The target was a protein from Arenimonas containing a barstar domain, named after the inhibitor of the ribonuclease barnase. The sequence used may represent just one domain of it.

Target sequence: MSVLWFDGLLTQVHDAGVYFLPDDDIDELHEAAAVNRFPCLRVDLAGVRDKPGLLTKLSSVLELPQYFGNNWDALADVLGDLRMADTKGLVLLIEHSDDLREHARADFKAAMEVLQAASQEWAQRGAPFWAFIALSEPEFDALDAGP

Starting binder, a 93-residue minibinder: SIEDAFESFVYPEFTWEPFSLGGSSSRRDRRIYRIRFPDSELLKYSDEELLEIGREYRRLNDDDDDDDDDDAFPFRFRQAQRLRQRLRQQRRQ

The site spanned the target's strand from Val18 to Pro22, the hydrophobic residues around it, and a helical face bearing Trp72, Asp73, Lys109 and Glu113. The starting binder laid its second strand alongside the target's strand and set its fourth helix against the helical face.

All structures and binding effects described here were computed, and none was measured. Each candidate was made from the best design up to that point, called the parent sequence, and compared with it. Mutations always refer to the binder.

## Candidate 1: position 11

Tyr11Gln gave a predicted gain in binding. The tyrosine, in a binder loop, had rested against the target's Ala106, whereas glutamine found no lasting partner. Contacts did not explain the gain, though a smaller polar residue may have suited this edge of the interface. The mutation was carried forward.

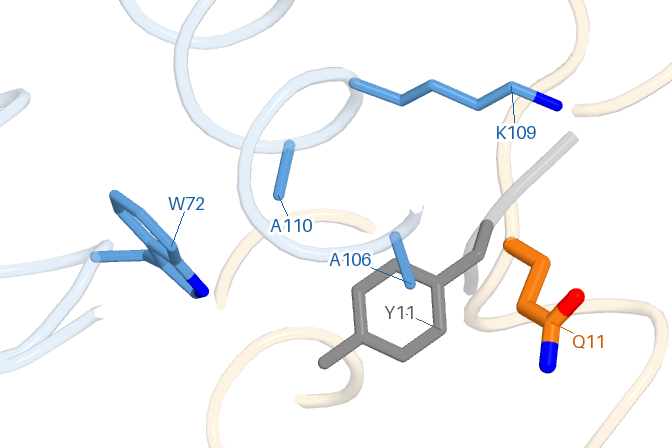
Tyr11Gln near the target's Ala106 and Lys109, with the old side chain in gray, the new one in orange and target residues in blue. In every panel, a dashed line is a polar contact in that particular model; the text follows the consensus of the predictions, so the two can differ.

## Candidate 2: positions 74 and 75

With Pro74Gln + Phe75Tyr, predicted binding was stronger. Both lay in the binder's fourth helix. Pro74 had only grazed the target's Asp73, and glutamine made no stable contact, but removing a proline can make a helix more regular. Phe75 had lain against the target's Trp72, Ala76, Glu113, Val114 and Ala117; tyrosine kept Trp72 and Val114 and reached Asp73.

A ring with a polar tip plausibly suited this mix of hydrophobic and acidic groups, although the comparison could not separate the mutations. Both entered the parent sequence.

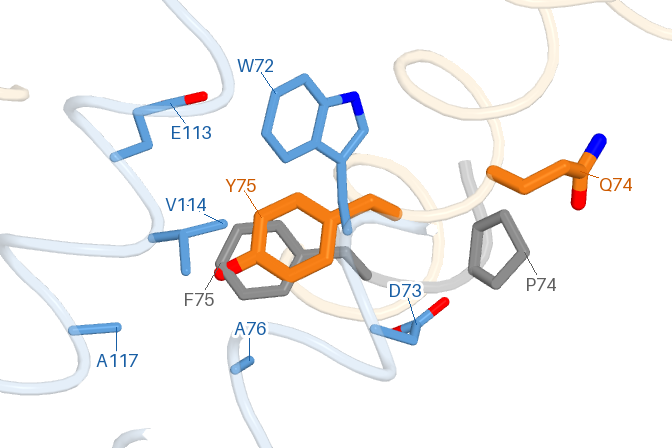
Phe75Tyr and Pro74Gln with the target's Trp72, Asp73, Glu113 and Val114.

## Candidate 3: positions 19, 32 and 72

Phe19Tyr + Ile32Arg + Ala72Leu was expected to reduce affinity sharply. No reliable bound arrangement emerged, so the new contacts were unknown. In the parent sequence, loop residue Phe19 had covered the target's Leu9, Asp15 and Tyr19, and loop residue Ile32 its Trp5, Tyr19 and Leu21. Helical Ala72 had hardly met the target. Putting a charge on the hydrophobic patch under Ile32 was a plausible but unproven cause, and the candidate was dropped.

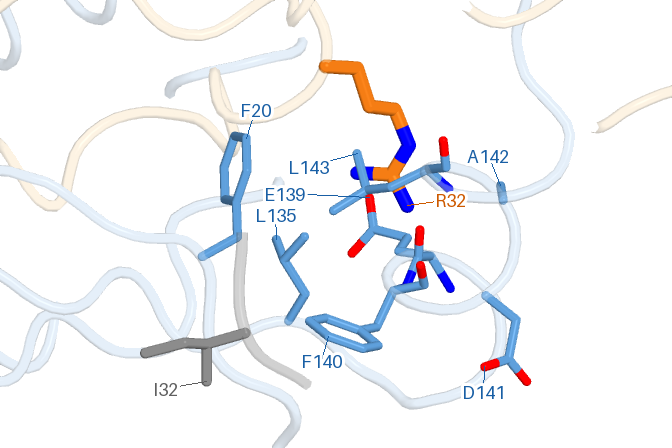
Ile32Arg overlaid on the earlier design's pose, near the target's Phe20, Phe140 and Leu143.

## Candidate 4: positions 27 and 78

Arg27Tyr + Arg78Leu was predicted to be harmful. Loop position 27 traded contact with the target's Trp5 for contact with its Leu4. In the fourth helix, Arg78 had formed a salt bridge with the target's Asp73, which leucine could not reproduce and only brushed. Losing that charge pairing may have contributed, and neither mutation was kept.

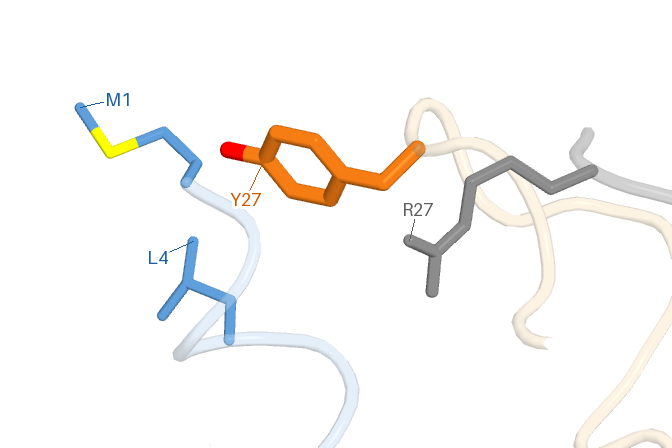
Arg27Tyr beside the target's Met1 and Leu4, with the old binder overlaid on the new pose.

## Candidate 5: position 35

Ile35Val left predicted binding essentially unchanged. Both side chains are branched near the backbone, a shape that suits strands. Valine preserved the backbone hydrogen bond to the target's Val18 and the packing against Val18, Tyr19 and Phe20. It also reached the target's Met112, while the binder's Phe37 lost touch with Gln116. The parent sequence retained isoleucine.

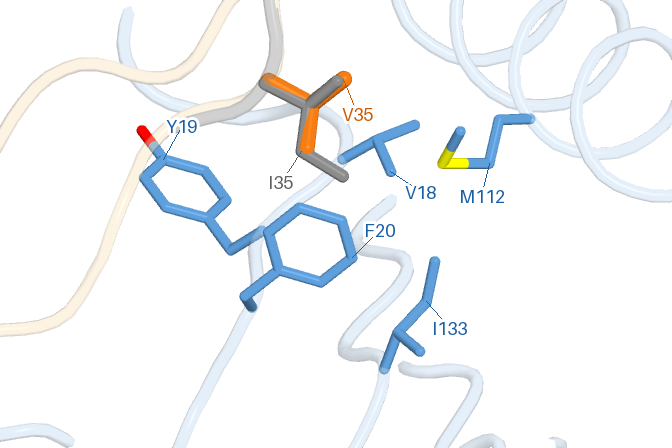
Ile35Val among the target's Val18, Tyr19, Phe20 and Met112.

## Candidate 6: positions 52, 72 and 79

Glu52Arg + Ala72Arg + Gln79Ile was expected to enhance affinity. Position 52, in the third helix, had no steady contact before or after. In the fourth helix, Arg72 reached where alanine could not, forming a salt bridge with the target's Asp107 and a hydrogen bond to the backbone of its Ala106. Ile79 settled against the target's Glu113 and Ala117, where glutamine had held no partner.

Both the charge pairing and the added hydrophobic packing could have helped, but their shares were unknown. All three mutations were carried forward.

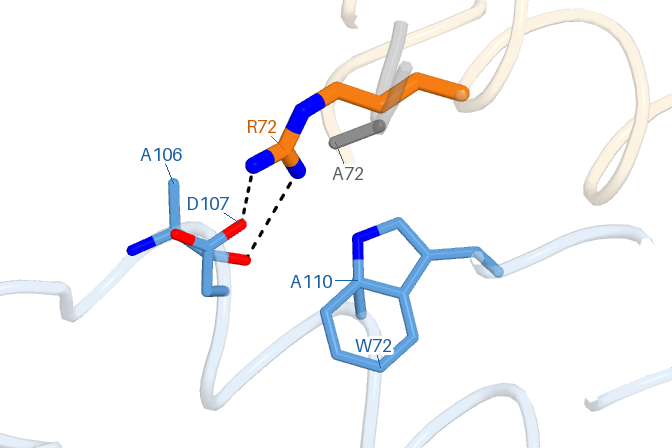
Ala72Arg with the target's Trp72, Ala106, Asp107 and Ala110.

## Candidate 7: position 12

Pro12Ser brought a predicted loss. This loop proline had only skimmed the target's Lys109 and Glu113, and serine did much the same while also brushing Ala110. Farther away, the binder's Arg86 lost its salt bridge to the target's Glu121. Proline restricts the backbone, so it may have served by holding the loop in shape. It stayed in the parent sequence.

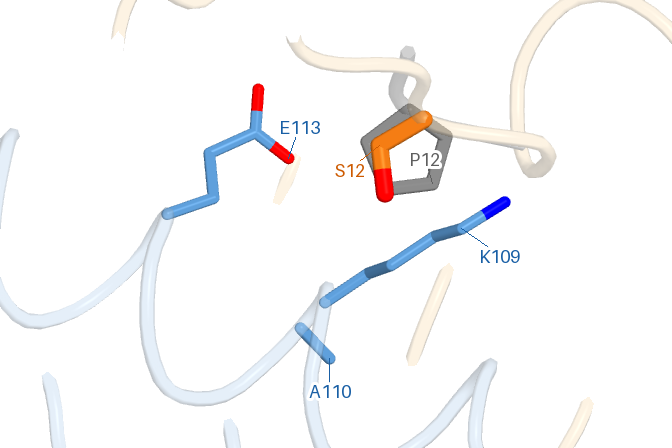
Pro12Ser near the target's Lys109, Ala110 and Glu113.

## Candidate 8: positions 7, 13 and 66

Predicted binding was weaker with Glu7Leu + Glu13Asp + Asp66Leu. Position 7 in the first helix and position 66 in a loop had no persistent target contact in either form. Shortening loop residue Glu13 removed its faint contact with the target's Lys109, and the binder's Asp71, Gln74 and Tyr75 each lost some contact with the helical face. The small local changes offered no clear explanation, and the set was discarded.

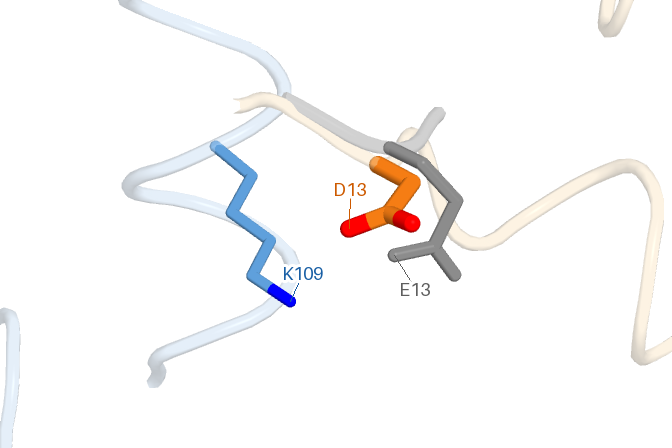
Glu13Asp beside the target's Lys109.

## Candidate 9: position 12

Pro12Phe was expected to hurt binding. Phenylalanine turned proline's glancing contacts with the target's Lys109 and Glu113 into real packing and added a backbone hydrogen bond to Lys109. However, the binder's Asp71 and Gln74 lost their contacts with the target's Asp73. With both a small polar and a large aromatic replacement disfavored, proline's backbone constraint seemed more valuable than extra local contact, and it was retained.

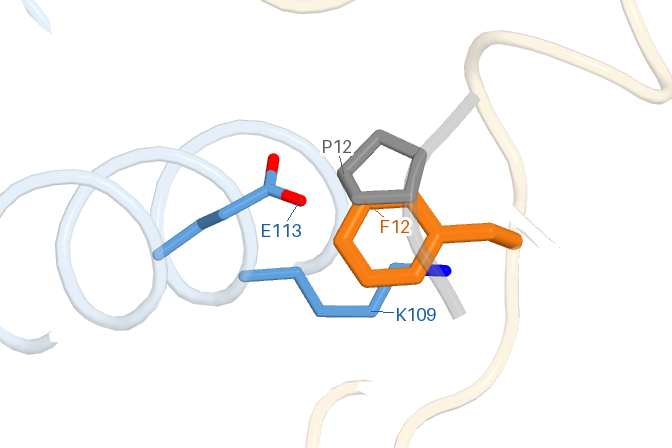
Pro12Phe with the target's Lys109 and Glu113.

## Candidate 10: positions 16, 19 and 34

Trp16Asn + Phe19Gln + Arg34Met produced a large predicted loss. Trp16, in the first strand, had packed against the target's Phe20, Leu143, Gly146 and Pro147 and hydrogen-bonded to the Leu143 backbone. Neither asparagine there nor glutamine at position 19 held any steady contact. In the second strand, Met34 still lay against the target's Tyr19 but lacked arginine's hydrogen bond to it and salt bridge to Asp15.

The binder also shifted on the target, consistent with these residues jointly anchoring it. The parent sequence was unchanged.

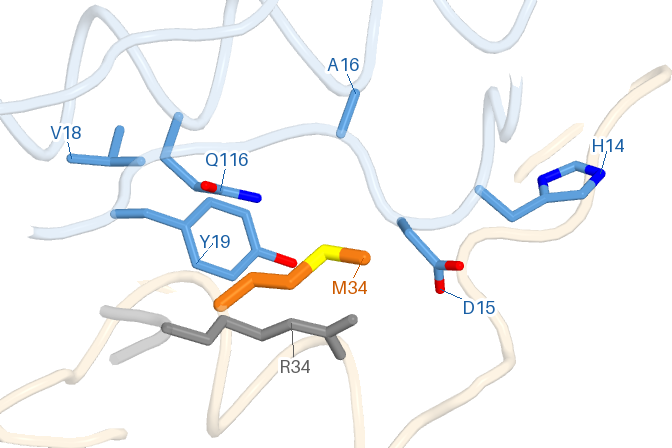
Arg34Met near the target's Asp15, Val18 and Tyr19.

## Candidate 11: position 74

Gln74Lys was predicted to be harmless, with no clear benefit. Lysine leaned on the target's Asp73 as glutamine had, without forming a salt bridge. Opposite charges evidently did not pair just by being neighbors, and glutamine remained.

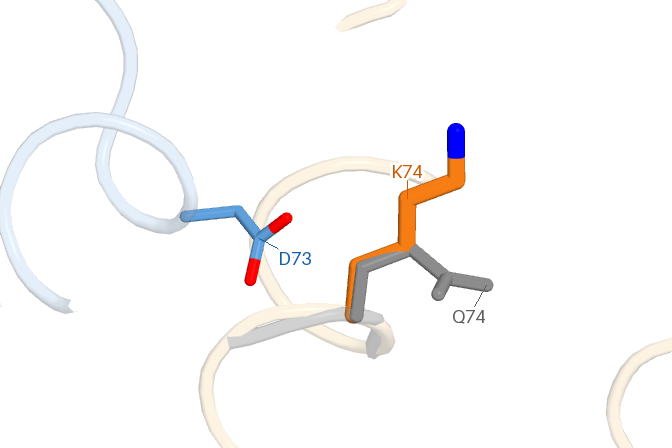
Gln74Lys beside the target's Asp73.

## Candidate 12: positions 12 and 75

For Pro12Ser + Tyr75Phe, predicted binding was much weaker. Ser12 made a backbone hydrogen bond to the target's Lys109. By now the parent sequence's Tyr75 was hydrogen-bonded to the target's Glu113; phenylalanine kept most of the packing but lost that bond and the contact with Asp73. The drop exceeded that for Pro12Ser alone, suggesting that the tyrosine hydroxyl mattered. Neither mutation was adopted.

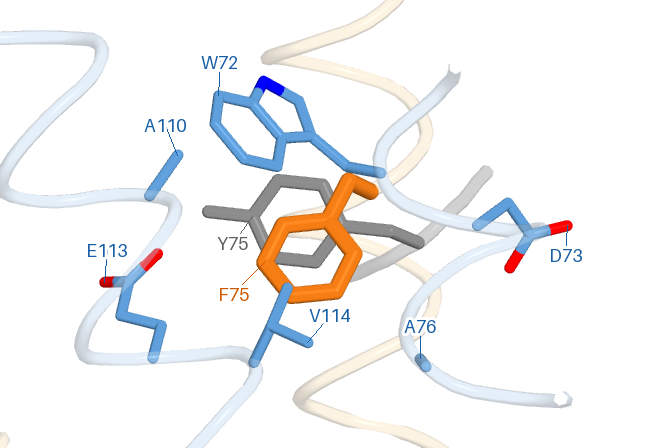
Tyr75Phe among the target's Trp72, Asp73, Glu113 and Val114.

## Candidate 13: positions 72, 74 and 75

Arg72Ala + Gln74Pro + Tyr75Phe, which restored three starting residues, was expected to hurt greatly. Ala72 lost arginine's links to the target's Ala106 and Asp107, Pro74 met Ala110 instead of Asp73, and Phe75 had no lasting contact. The binder's Phe73 took over the target's Trp72 and Val114, while its Asp68 and Asp71 lost their salt bridges to Lys51. The helix appeared to have repositioned, and the candidate was set aside.

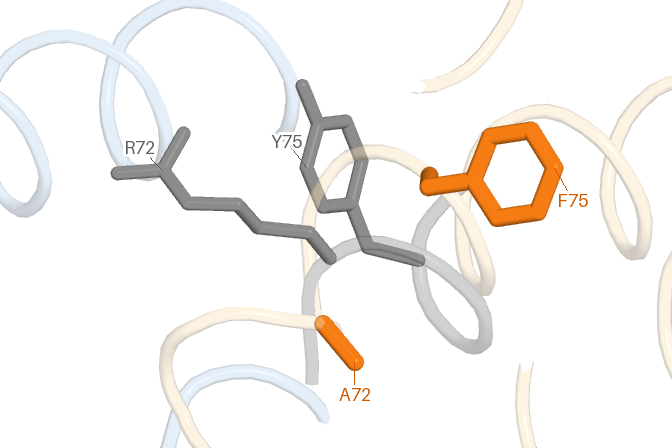
Tyr75Phe and Arg72Ala, with the old binder overlaid on the new pose and no target residue close enough to be drawn.

## Candidate 14: positions 33, 72 and 79

Tyr33Ile + Arg72Trp + Ile79Trp led to a steep predicted loss. In the second strand, Ile33 kept the backbone pairing with the target's Phe20 but lost tyrosine's hydrogen bond to Asp144. Tryptophan at position 72 gave up the salt bridge to the target's Asp107 and lay against its Trp72, Ala110 and Glu113. At position 79, the larger ring moved toward the target's Gln120 and Glu121.

The binder's Phe14 and Trp16 also came away from the target's Phe20. Added bulk apparently did not compensate for the lost interactions, and none of the mutations was kept.

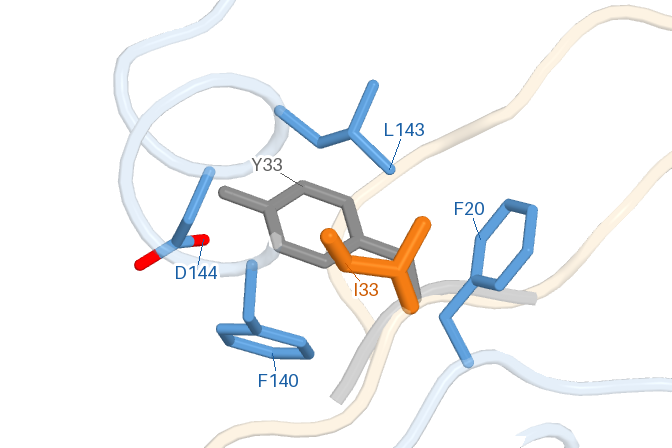
Tyr33Ile with the target's Phe20, Phe140, Leu143 and Asp144.

## Candidate 15: positions 8 and 75

Ser8Ala + Tyr75Phe was expected to reduce affinity. Position 8, in the first helix, made no steady contact as either residue. Phe75 again lacked the hydrogen bond to the target's Glu113, and it exchanged Asp73 and Ala110 for Ala76 and Ala117. This fitted a preference for tyrosine, although an indirect effect of Ser8Ala could not be excluded. The parent sequence stood.

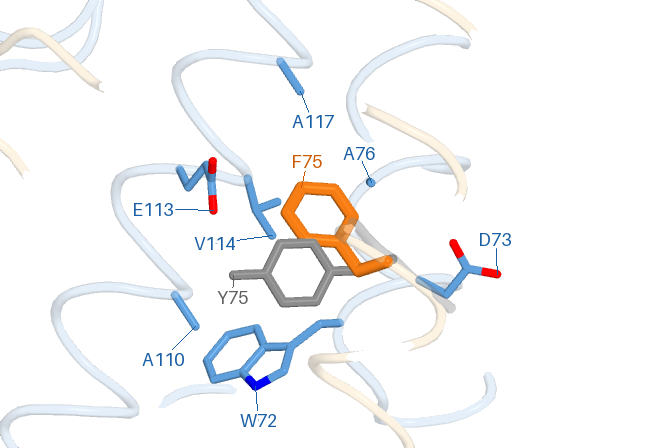
Tyr75Phe near the target's Trp72, Ala76, Glu113 and Ala117.

## Candidate 16: positions 24, 31 and 35

With Ser24Asp + Arg31Glu + Ile35Leu came a severe predicted loss. The complex could not be modelled with confidence, leaving no new contacts to inspect. Loop residue Ser24 had only grazed the target's Val3, and loop residue Arg31 its Trp5, Pro22 and Phe140. Added negative charge may have been unwelcome on this acidic target, or leucine may have fitted the strand less well than isoleucine or valine. The candidate was not retained.

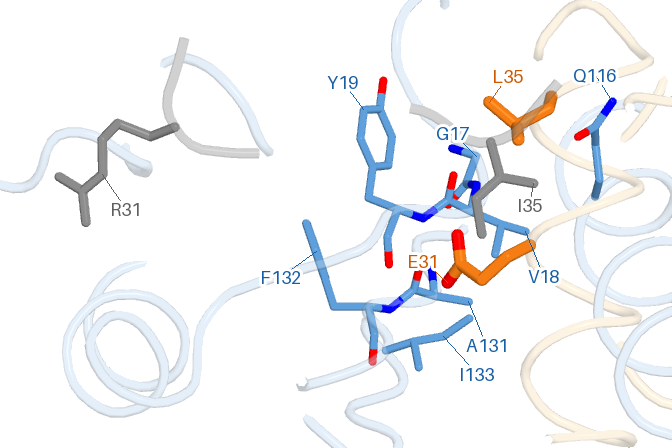
Ile35Leu and Arg31Glu overlaid on the earlier design's pose, with the target's Val18, Tyr19 and Ile133.

## The resulting design

Candidate 6 was the best overall, carrying Tyr11Gln + Glu52Arg + Ala72Arg + Pro74Gln + Phe75Tyr + Gln79Ile. Its predicted binding was much stronger than that of the starting binder, and its interface was modelled with confidence.

Final sequence: SIEDAFESFVQPEFTWEPFSLGGSSSRRDRRIYRIRFPDSELLKYSDEELLRIGREYRRLNDDDDDDDDDDRFQYRFRIAQRLRQRLRQQRRQ

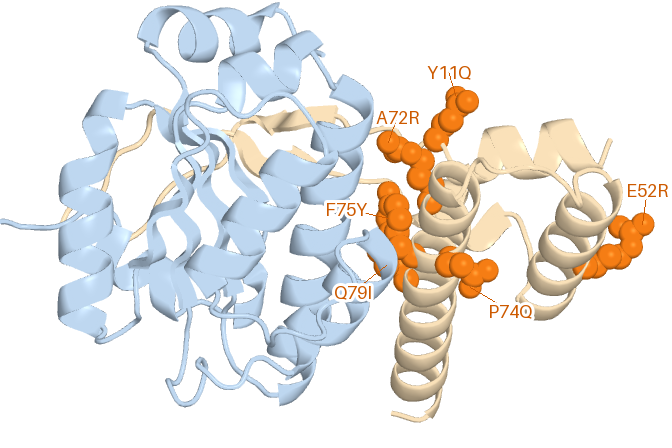
The whole final complex, with the target in pale blue, the binder in pale orange and side chains that differ from the start as orange spheres.

## What the predictions favored

Around the target's strand, the predictions favored backbone pairing through the binder's Tyr33 and Ile35, with valine tolerated at 35. Aromatic Trp16 and Phe19 and aliphatic Ile32 covered the hydrophobic surface, while Arg34 paired with the target's Asp15.

On the helical face, they favored tyrosine at binder position 75, packing against the target's Trp72 and Val114 and hydrogen-bonding to Glu113, with medium-sized hydrophobic Ile79 nearby. The binder's arginines at 72, 76, 78, 82 and 86 met the target's acidic residues, and its Asp68 and Asp71 met Lys51. Glutamine was preferred to tyrosine at 11, proline was preferred at 12, and either glutamine or lysine served at 74.

The predictions argued against replacing Pro12 or removing the Tyr75 hydroxyl. Less certainly, because these mutations came in groups, they disfavored polar or charged residues at the hydrophobic anchors, nonpolar replacements for salt-bridging arginines, and extra negative charge in the loop before the second strand.